# Reading an antibody interface with a phage tail assembly chaperone

The target is a phage tail assembly chaperone from Burkholderiales: MAKLTLQPKPEFKGTVEIPSAGDGLVTIEVTFIHRTKTQLDEFIKTRTGVDDHVSFMDMVSGWDLKDKFNEDNVKLLLENYISAAQVTFQRYVALLVDGKAKN

The starting binder is an antibody Fv: VH: QVQLVESGGGVVQPGRSLRLSCAASGFTFSKYYMHWVRQTPDRGLEWVAIILGNDAPTFYADSVKGRFTISRDNYKNTLYLQMNSLRAEDTAVYFCARSLAFHSSIGYLDYWGQGTLVTVSS VL: DIQMTQSPSTLSASVGDRVTITCRASQSIKKEVAWYQQKPGKAPKLLIYKTSILHTGVPSRFSGSGSGTEFTLTISGLQPDDFVTYYCLQYLTDPTFGQGTKVEIK

This is the structural model for those sequences.
């Protein structure tokens, strides 16, 4: 029996490796929001002119950090880790297209 | 220094195919979205296609959708354009260009190659 | 598609002049406009992005302004190398270029 269903779960877990000065790559686990091909295409095509924290919270609905997942803490993450938005976006697209569950 | 070098242009009959290549150097290729843009003296600059990652996603101008395929090999630092069912109106200089894949933005084209000429005539 | 209408098509000026080139978008593109310079037989070079930010190495005589649907490129104190063609680009959606403005020596 195949494990695949035609109606995937609305969210899925994944890991993101965030570059940290002095510490190399730091891994966090996040909860990603599932998108279909059409939804992903529209998401990608509409990112120009959108603040990174807005795009981040449109991809991610939770994380394994001790800090609460909210707008202020997302902004703080993105302010302190310059590449965090980019690597999260790239990981999100890769997981939806490629299906790799782990790094 | 950033370099983008197109090749594969030439003269081809309508209905035939041609594959363009763009060799990239001087930057981390996988960190950038890659584009093709074409130019004619009378129609000016026309964006053709973008590829975001090694396998997908891709987007195309309506004028080439279904006939052209953009692809890239991040191991070889090379961008490709497969052009099928070529028409006279596809005659142009074809440029590859990059945009920064930073902050989830498709962005503007910050560096361009010098172009390769494609001529479609009978 | 968002259309970019560039004006004038041709502009005659002298070395040292101040010139202004205008692009109008068919709908709001916020500030997502870039300006390019193209010399004959060469690829376009980025001058300005996000309406007014100069690209690295671009002389300060180039400036940009505008928002929404109307944008300008201004060249203050034209130099001999500035008598070439200029294009605007919107990149809010699938990129579209203006038709170009050729700056010619009077």
């Amino acid at each position: 029996m195949a494990k695949l269903t035609l109606q995937p779960k609305p969210e899925f877990k994944g890991t993101v490796e965030i570059p940290s000065a002095g510490d190399g790559l730091v891994t966090i686990e996040v909860t990603f929001i599932h998108r279909t091909k059409t939804q992903l295409d529209e998401f990608i095509k509409t990112r120009t002119g959108v603040d990174d924290h807005v795009s981040f919270m449109d991809m991610v609905s939770g994380w394994d950090l001790k800090d609460k997942f909210n707008e202020d803490n997302v902004k703080l993450l993105l302010e302190n880790y310059i590449s965090a938005a980019q690597v999260t976006f790239q990981r999100y697209v890769a997981l939806l297209v490629d299906g790799k569950a782990k790094n | 220094q950033v370099q983008l070098v197109e090749s594969g242009g030439g003269v081809v009959q309508p209905g035939r195919s041609l594959r363009l290549s763009c060799a990239a150097s001087g930057f981390t290729f996988s960190k950038y979205y890659m584009h093709w843009v074409r130019q004619t003296p009378d129609r000016g600059l026309e964006w053709v296609a973008i590829i975001l990652g090694n396998d997908a996603p891709t987007f195309y101008a309506d004028s080439v959708k279904g006939r052209f395929t953009i692809s890239r090999d991040n191991y070889k630092n090379t961008l490709y354009l497969q052009m099928n069912s070529l028409r006279a109106e596809d005659t142009a200089v074809y440029f590859c260009a990059r945009s920064l894949a930073f902050h989830s933005s498709i962005g503007y084209l910050d560096y361009w190659g010098q172009g390769t000429l494609v001529t479609v005539s009978s | 598609d968002i259309q970019m209408t560039q004006s004038p098509s041709t502009l005659s000026a002298s070395v040292g002049d101040r010139v202004t080139i205008t692009c109008r978008a068919s709908q709001s593109i916020k500030k997502e406009v870039a300006w390019y310079q193209q010399k004959p037989g060469k690829a376009p070079k980025l001058l300005i992005y996000k309406t007014s930010i100069l690209h690295t190495g671009v002389p300060s005589r180039f400036s940009g302004s505008g928002s929404g649907t109307e944008f300008t490129l201004t060249i203050s104190g034209l130099q001999p190398d500035d008598f070439v063609t200029y294009y605007c680009l919107q990149y809010l959606t699938d990129p579209t270029f203006g038709q170009g403005t050729k700056v010619e020596i009077k």

Binder residues carry HC or LC for the heavy or light chain, each numbered sequentially. The site is mostly helical, with hydrophobic target residues Ile44, Phe89, Val93 and Val97, polar ones such as Asp52, Gln86 and Gln90, and a loop containing Arg47, Thr48 and Gly49.

All structures and binding effects here are computed, not measured. Each step edits the best design so far, called the reference, and is compared with it.

## The CDR-H2 loop and its neighbours

What happens when HC phenylalanine 59 to lysine, HC serine 104 to aspartate and LC leucine 92 to aspartate come together?

Result: Predicted binding is weaker, so the start remains the reference. There, HC Phe59 rests against target Asp41, Ile44 and Lys45, HC Ser104 meets target Arg47 and Phe89, and LC Leu92 grazes target Lys45 and Thr48. New charges may be awkward here, but the variant has no reliable pose to show it.

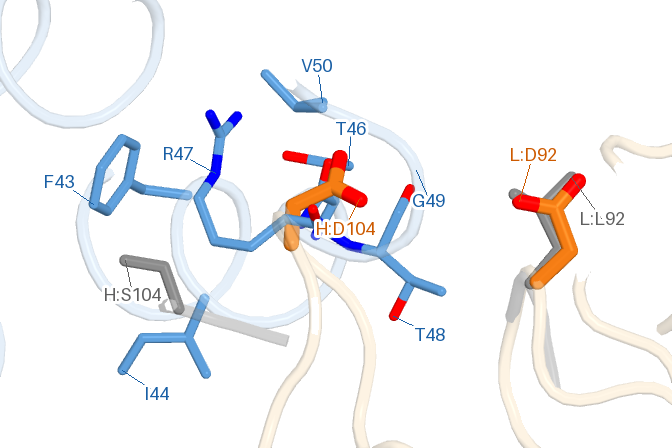
HC serine 104 to aspartate and LC leucine 92 to aspartate are overlaid on the reference pose, old side chains gray and new orange, with target residues including Arg47 and Thr48 in blue. These views use one predicted model apiece and draw its polar contacts as dashes; only those that persist from model to model count as bonds in the text.

How does HC asparagine 54 to tyrosine fare?

Result: The edit weakens predicted binding and is dropped. The asparagine has no stable target contact, and the tyrosine cannot be placed confidently, so contacts leave this unexplained.

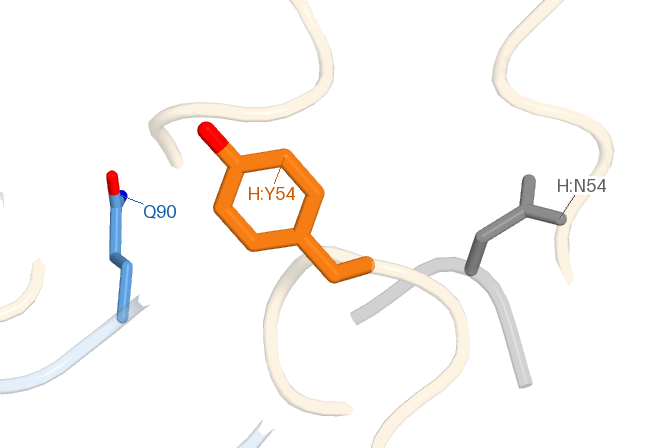
HC asparagine 54 to tyrosine is overlaid on the reference pose near target Gln90.

What about HC glycine 53 to leucine, next door?

Result: Predicted binding is much stronger, and this becomes the reference. Where glycine makes no lasting contact, leucine lies against target Gln90. Hydrogen bonds also appear from HC Tyr33 to target Gln90 and from LC Lys30 to the backbone of target Gly49. The added side chain plausibly fills empty space and settles the surrounding interface.

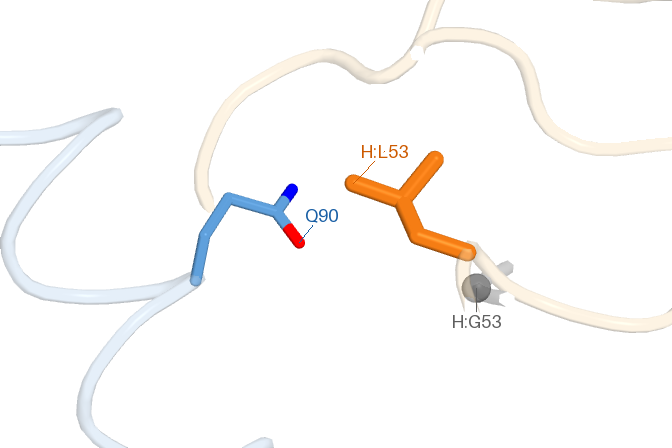
HC glycine 53 to leucine appears beside target Gln90.

## Against the target helices

What does HC histidine 103 to phenylalanine do in CDR-H3?

Result: It gives much weaker predicted binding, and histidine stays. Histidine hydrogen-bonds to target Asp52 and also contacts target Ala85 and Phe89. A phenyl ring cannot make that bond, a possible cost, though its placement is uncertain.

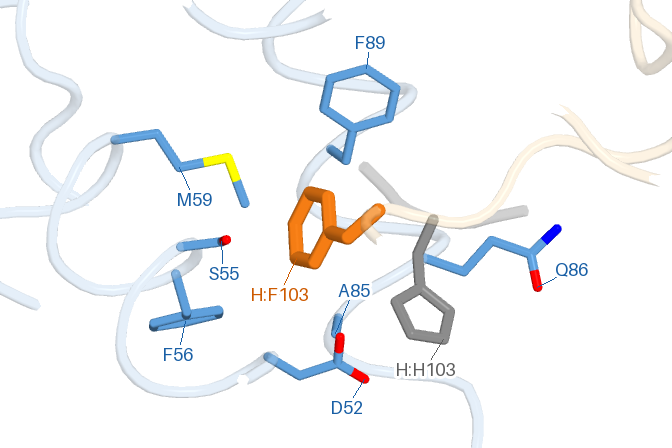
HC histidine 103 to phenylalanine is shown with target Asp52, Ala85 and Phe89.

How does HC proline 57 to valine affect CDR-H2?

Result: Predicted binding is stronger, so valine is carried forward. Proline presses against target Ile44, Val93 and Val97, whereas valine only brushes them. Contacts do not explain the gain; releasing proline's backbone constraint may suit the loop.

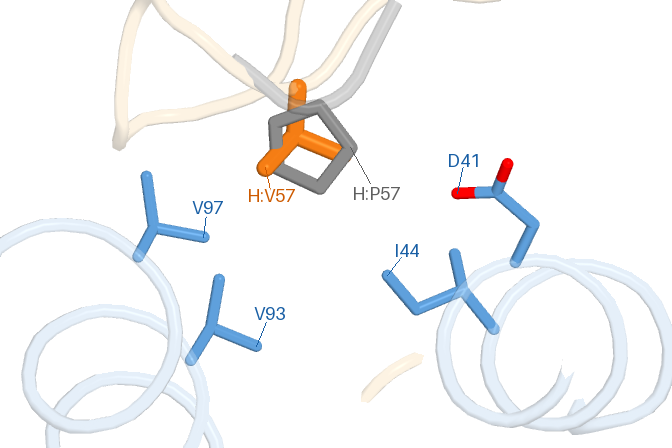
HC proline 57 to valine is shown with target Ile44, Val93 and Val97.

With HC Val57 in place, what comes of HC histidine 103 to phenylalanine?

Result: The reference holds, as predicted binding is much weaker. The ring reaches target Arg47, Asp52, Ser55, Met59, Ala85 and Phe89, and HC Ala56 gains contact with target Val97. However, the hydrogen bond to target Asp52 disappears, as does the one from HC Tyr33 to target Gln90. Wider packing apparently fails to repay covering a carboxylate without bonding to it.

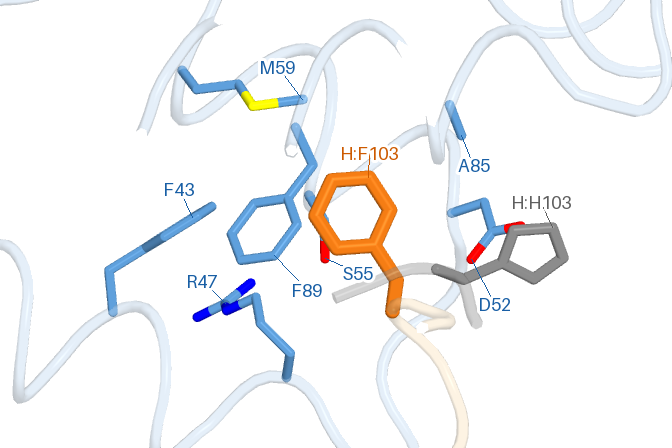
Target Arg47, Asp52, Met59 and Phe89 accompany HC histidine 103 to phenylalanine.

## Around target Ile44 and Thr48

What follows from LC tyrosine 91 to threonine in CDR-L3?

Result: Predicted binding becomes much weaker, and the edit is set aside. Tyrosine leans on target Thr48. A shorter side chain may lose that support in this setting, but there is no dependable pose to confirm it.

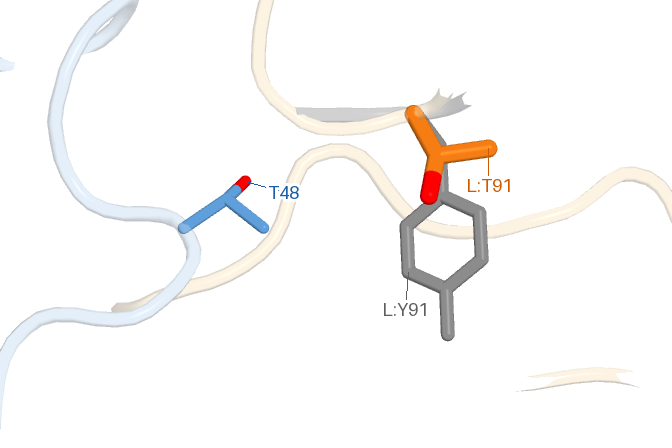
LC tyrosine 91 to threonine appears with target Thr48.

What does HC phenylalanine 59 to lysine do alone?

Result: Much weaker predicted binding keeps phenylalanine in place. Its ring covers target Asp41, Ile44 and Lys45, while the lysine's position is unresolved. A flexible, charged chain is probably a poor substitute for a flat hydrophobic surface over target Ile44, especially beside another lysine.

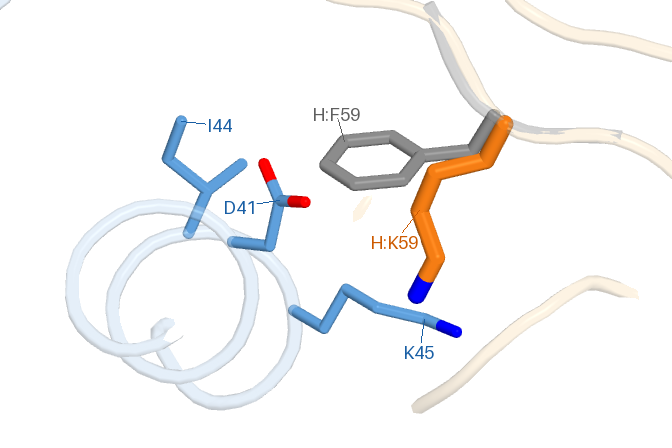
HC phenylalanine 59 to lysine is overlaid on the reference pose with target Asp41, Ile44 and Lys45.

And HC serine 105 to alanine, in CDR-H3?

Result: This step strengthens predicted binding and sets a new reference. Serine only skims target Arg47 and Thr48, while alanine sits against Thr48. Removing the hydroxyl may allow a closer fit without the cost of stripping water from a polar group.

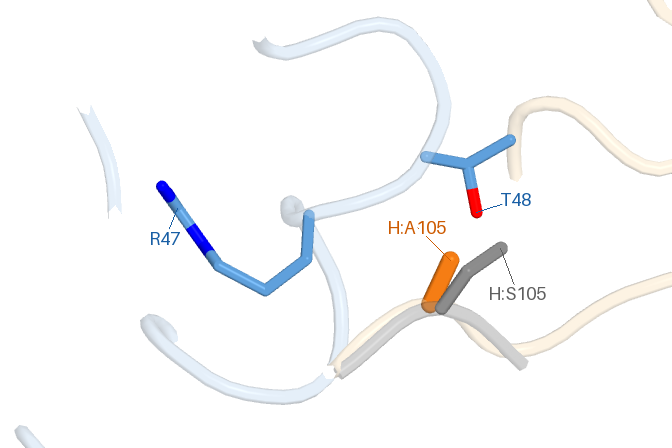
HC serine 105 to alanine is drawn with target Arg47 and Thr48.

## The heavy-chain loops across the site

How do HC tyrosine 33 to alanine, HC histidine 103 to phenylalanine and HC serine 104 to glycine combine?

Result: Predicted binding is much weaker, and none is kept. In CDR-H1, HC Ala33 loses tyrosine's hydrogen bond to target Gln90. HC Phe103 packs broadly but cannot bond to target Asp52, and HC Gly104 trades packing against target Arg47 and Phe89 for faint contact with Arg47 and Thr48. The backbone bond from HC Ala101 to target Gln86 also goes. New packing by HC Ala56 and HC Phe102 seems too little compensation.

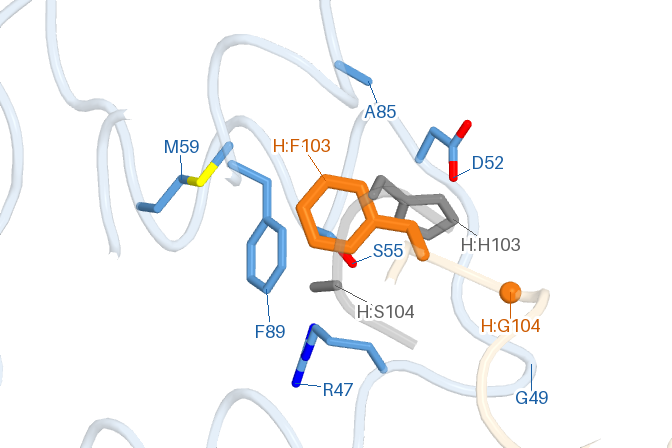
HC histidine 103 to phenylalanine and HC serine 104 to glycine appear near target Arg47, Asp52 and Phe89, with the old binder overlaid on the new pose.

What about HC histidine 103 to phenylalanine alone, now that HC Ala105 is present?

Result: Histidine stays, because predicted binding is again much weaker. The ring contacts target Asp52 and its surroundings without histidine's hydrogen bond, and HC Ser104 adds contact with target Thr48. An unsatisfied aspartate remains a plausible cause.

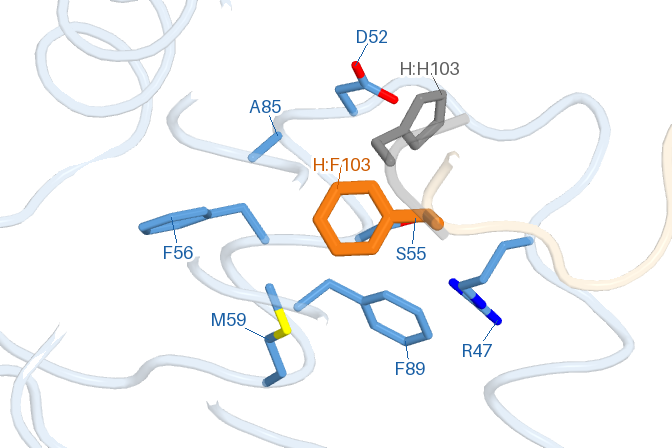
HC histidine 103 to phenylalanine is drawn among target Asp52, Ser55, Met59 and Phe89.

What does the reversal, HC valine 57 to proline, bring?

Result: It brings weaker predicted binding, so valine remains. Proline restores closer packing against target Ile44, Val93 and Val97, yet the comparison favors valine in both directions. Closer contact need not mean a better design.

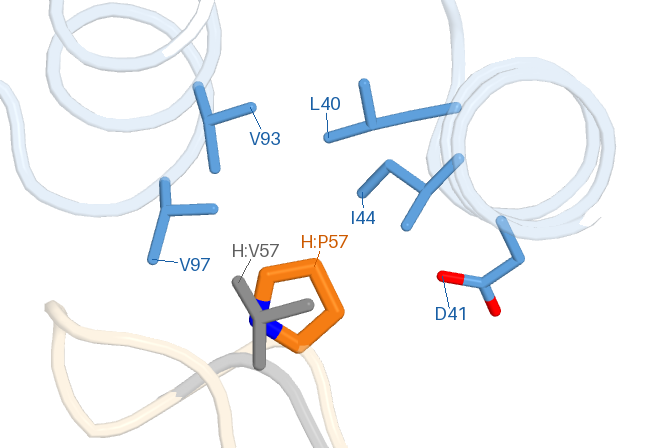
HC valine 57 to proline appears with target Ile44, Val93 and Val97.

How do HC alanine 56 to leucine, HC phenylalanine 59 to methionine and HC alanine 105 to histidine fare together?

Result: The set is discarded, with much weaker predicted binding. In the reference, HC Ala56 grazes target Val97, HC Phe59 covers the patch around target Ile44, and HC Ala105 meets target Thr48. Crowding or loss of the phenyl ring could be responsible, but the pose is uncertain and no edit is isolated.

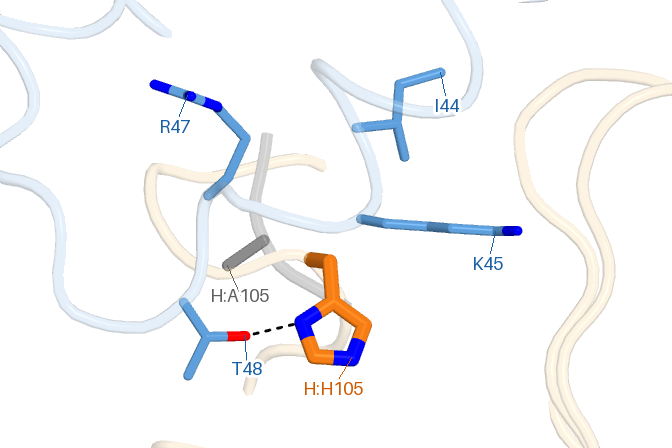
HC alanine 105 to histidine is shown with target Ile44, Lys45, Arg47 and Thr48.

## Around target Gln86 and Phe89

What comes of HC alanine 101 to proline, HC histidine 103 to phenylalanine and LC tyrosine 91 to valine?

Result: Predicted binding is stronger, and all three enter the reference. HC Phe103 contacts target Arg47, Ser55, Ala85, Gln86 and Phe89, no longer packing against Asp52. It makes a backbone hydrogen bond to target Gln86, while HC Pro101 loses alanine's bond to that residue and only skims it. LC Val91 touches target Thr48 more lightly than tyrosine does.

Elsewhere, HC Tyr33 bonds to target Gln86, HC Leu52 reaches target Phe89, and HC Ala56 meets target Val97. HC Ser104 loses its packing against target Arg47, while target Thr48 loses a backbone bond from HC Ile106 and packing from LC Leu92. The combination may accommodate phenylalanine by moving it off the carboxylate, but no single edit can take the credit.

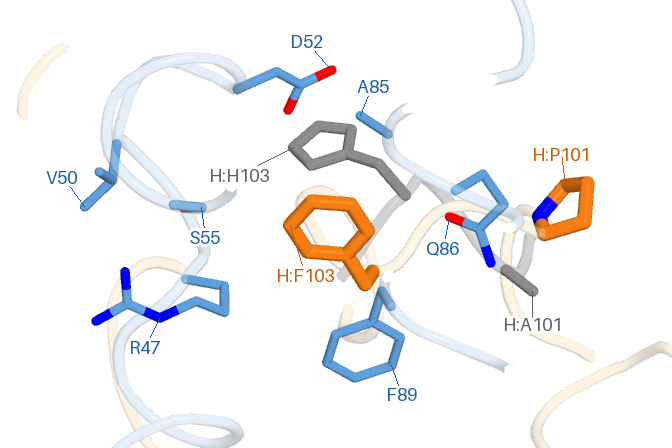
HC histidine 103 to phenylalanine and HC alanine 101 to proline appear with target Arg47, Asp52, Gln86 and Phe89.

What happens with HC tyrosine 33 to phenylalanine, HC valine 57 to proline and HC proline 101 to leucine?

Result: Predicted binding turns much weaker, leaving the reference unchanged. HC Phe33 contacts target Phe89 but lacks the hydroxyl that bonds to target Gln86. HC Pro57 packs against target Ile44 and Val93, and HC Leu101 against target Gln86, while HC Ala56 loses target Val97. The missing bond and the returning proline may both contribute.

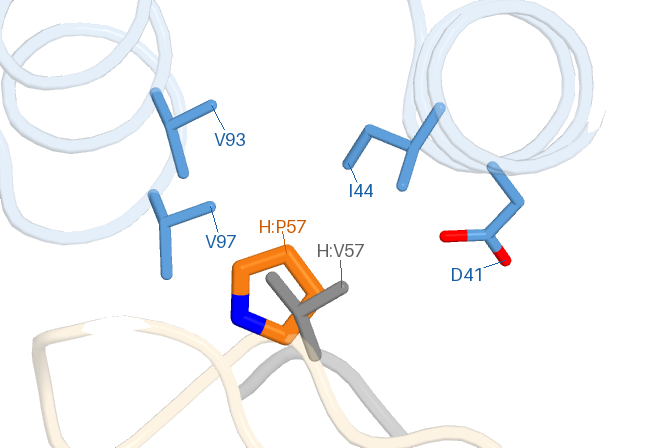
HC valine 57 to proline is drawn beside target Asp41, Ile44, Val93 and Val97.

How does HC tyrosine 33 to isoleucine fare?

Result: Tyrosine stays, since predicted binding is weaker. Isoleucine makes no consistent target contact, so the bond to target Gln86 is lost. HC Leu52 also loses target Phe89, although HC Val57 gains packing against target Ile44. Tyrosine's reach and hydroxyl probably both matter.

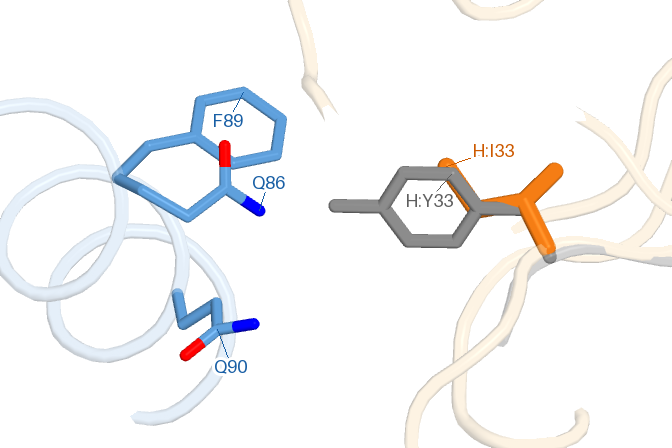
HC tyrosine 33 to isoleucine is shown with target Gln86, Phe89 and Gln90.

## The whole interface

The best design carries HC Leu53, Val57, Pro101, Phe103 and Ala105, plus LC Val91. Its modelled interface is confident, and its predicted binding is much stronger than the start's.

Its sequence is: VH: QVQLVESGGGVVQPGRSLRLSCAASGFTFSKYYMHWVRQTPDRGLEWVAIILLNDAVTFYADSVKGRFTISRDNYKNTLYLQMNSLRAEDTAVYFCARSLPFFSAIGYLDYWGQGTLVTVSS VL: DIQMTQSPSTLSASVGDRVTITCRASQSIKKEVAWYQQKPGKAPKLLIYKTSILHTGVPSRFSGSGSGTEFTLTISGLQPDDFVTYYCLQVLTDPTFGQGTKVEIK

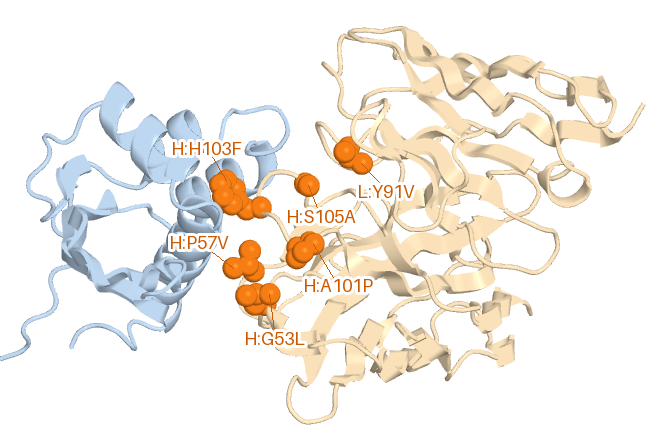
The final complex shows the target in pale blue and the binder in pale orange, with side chains that differ from the start as orange spheres.

The predictions favor hydrophobic cover along the target helices: HC Phe59 and HC Leu52 over target Ile44, and HC Leu53 against target Gln90. They prefer valine to proline at HC 57, and a small nonpolar residue at HC 105. Polar anchors complete the fit, with HC Tyr33 bonding to target Gln86 and LC Lys30 to the backbone of target Gly49.

At HC 103, they favor a hydrogen-bonding side chain when it lies against target Asp52; phenylalanine comes out ahead only alongside HC Pro101 and LC Val91. They argue against lysine at HC 59, tyrosine at HC 54, threonine alone at LC 91, and extra packing that leaves a target carboxylate without its partner.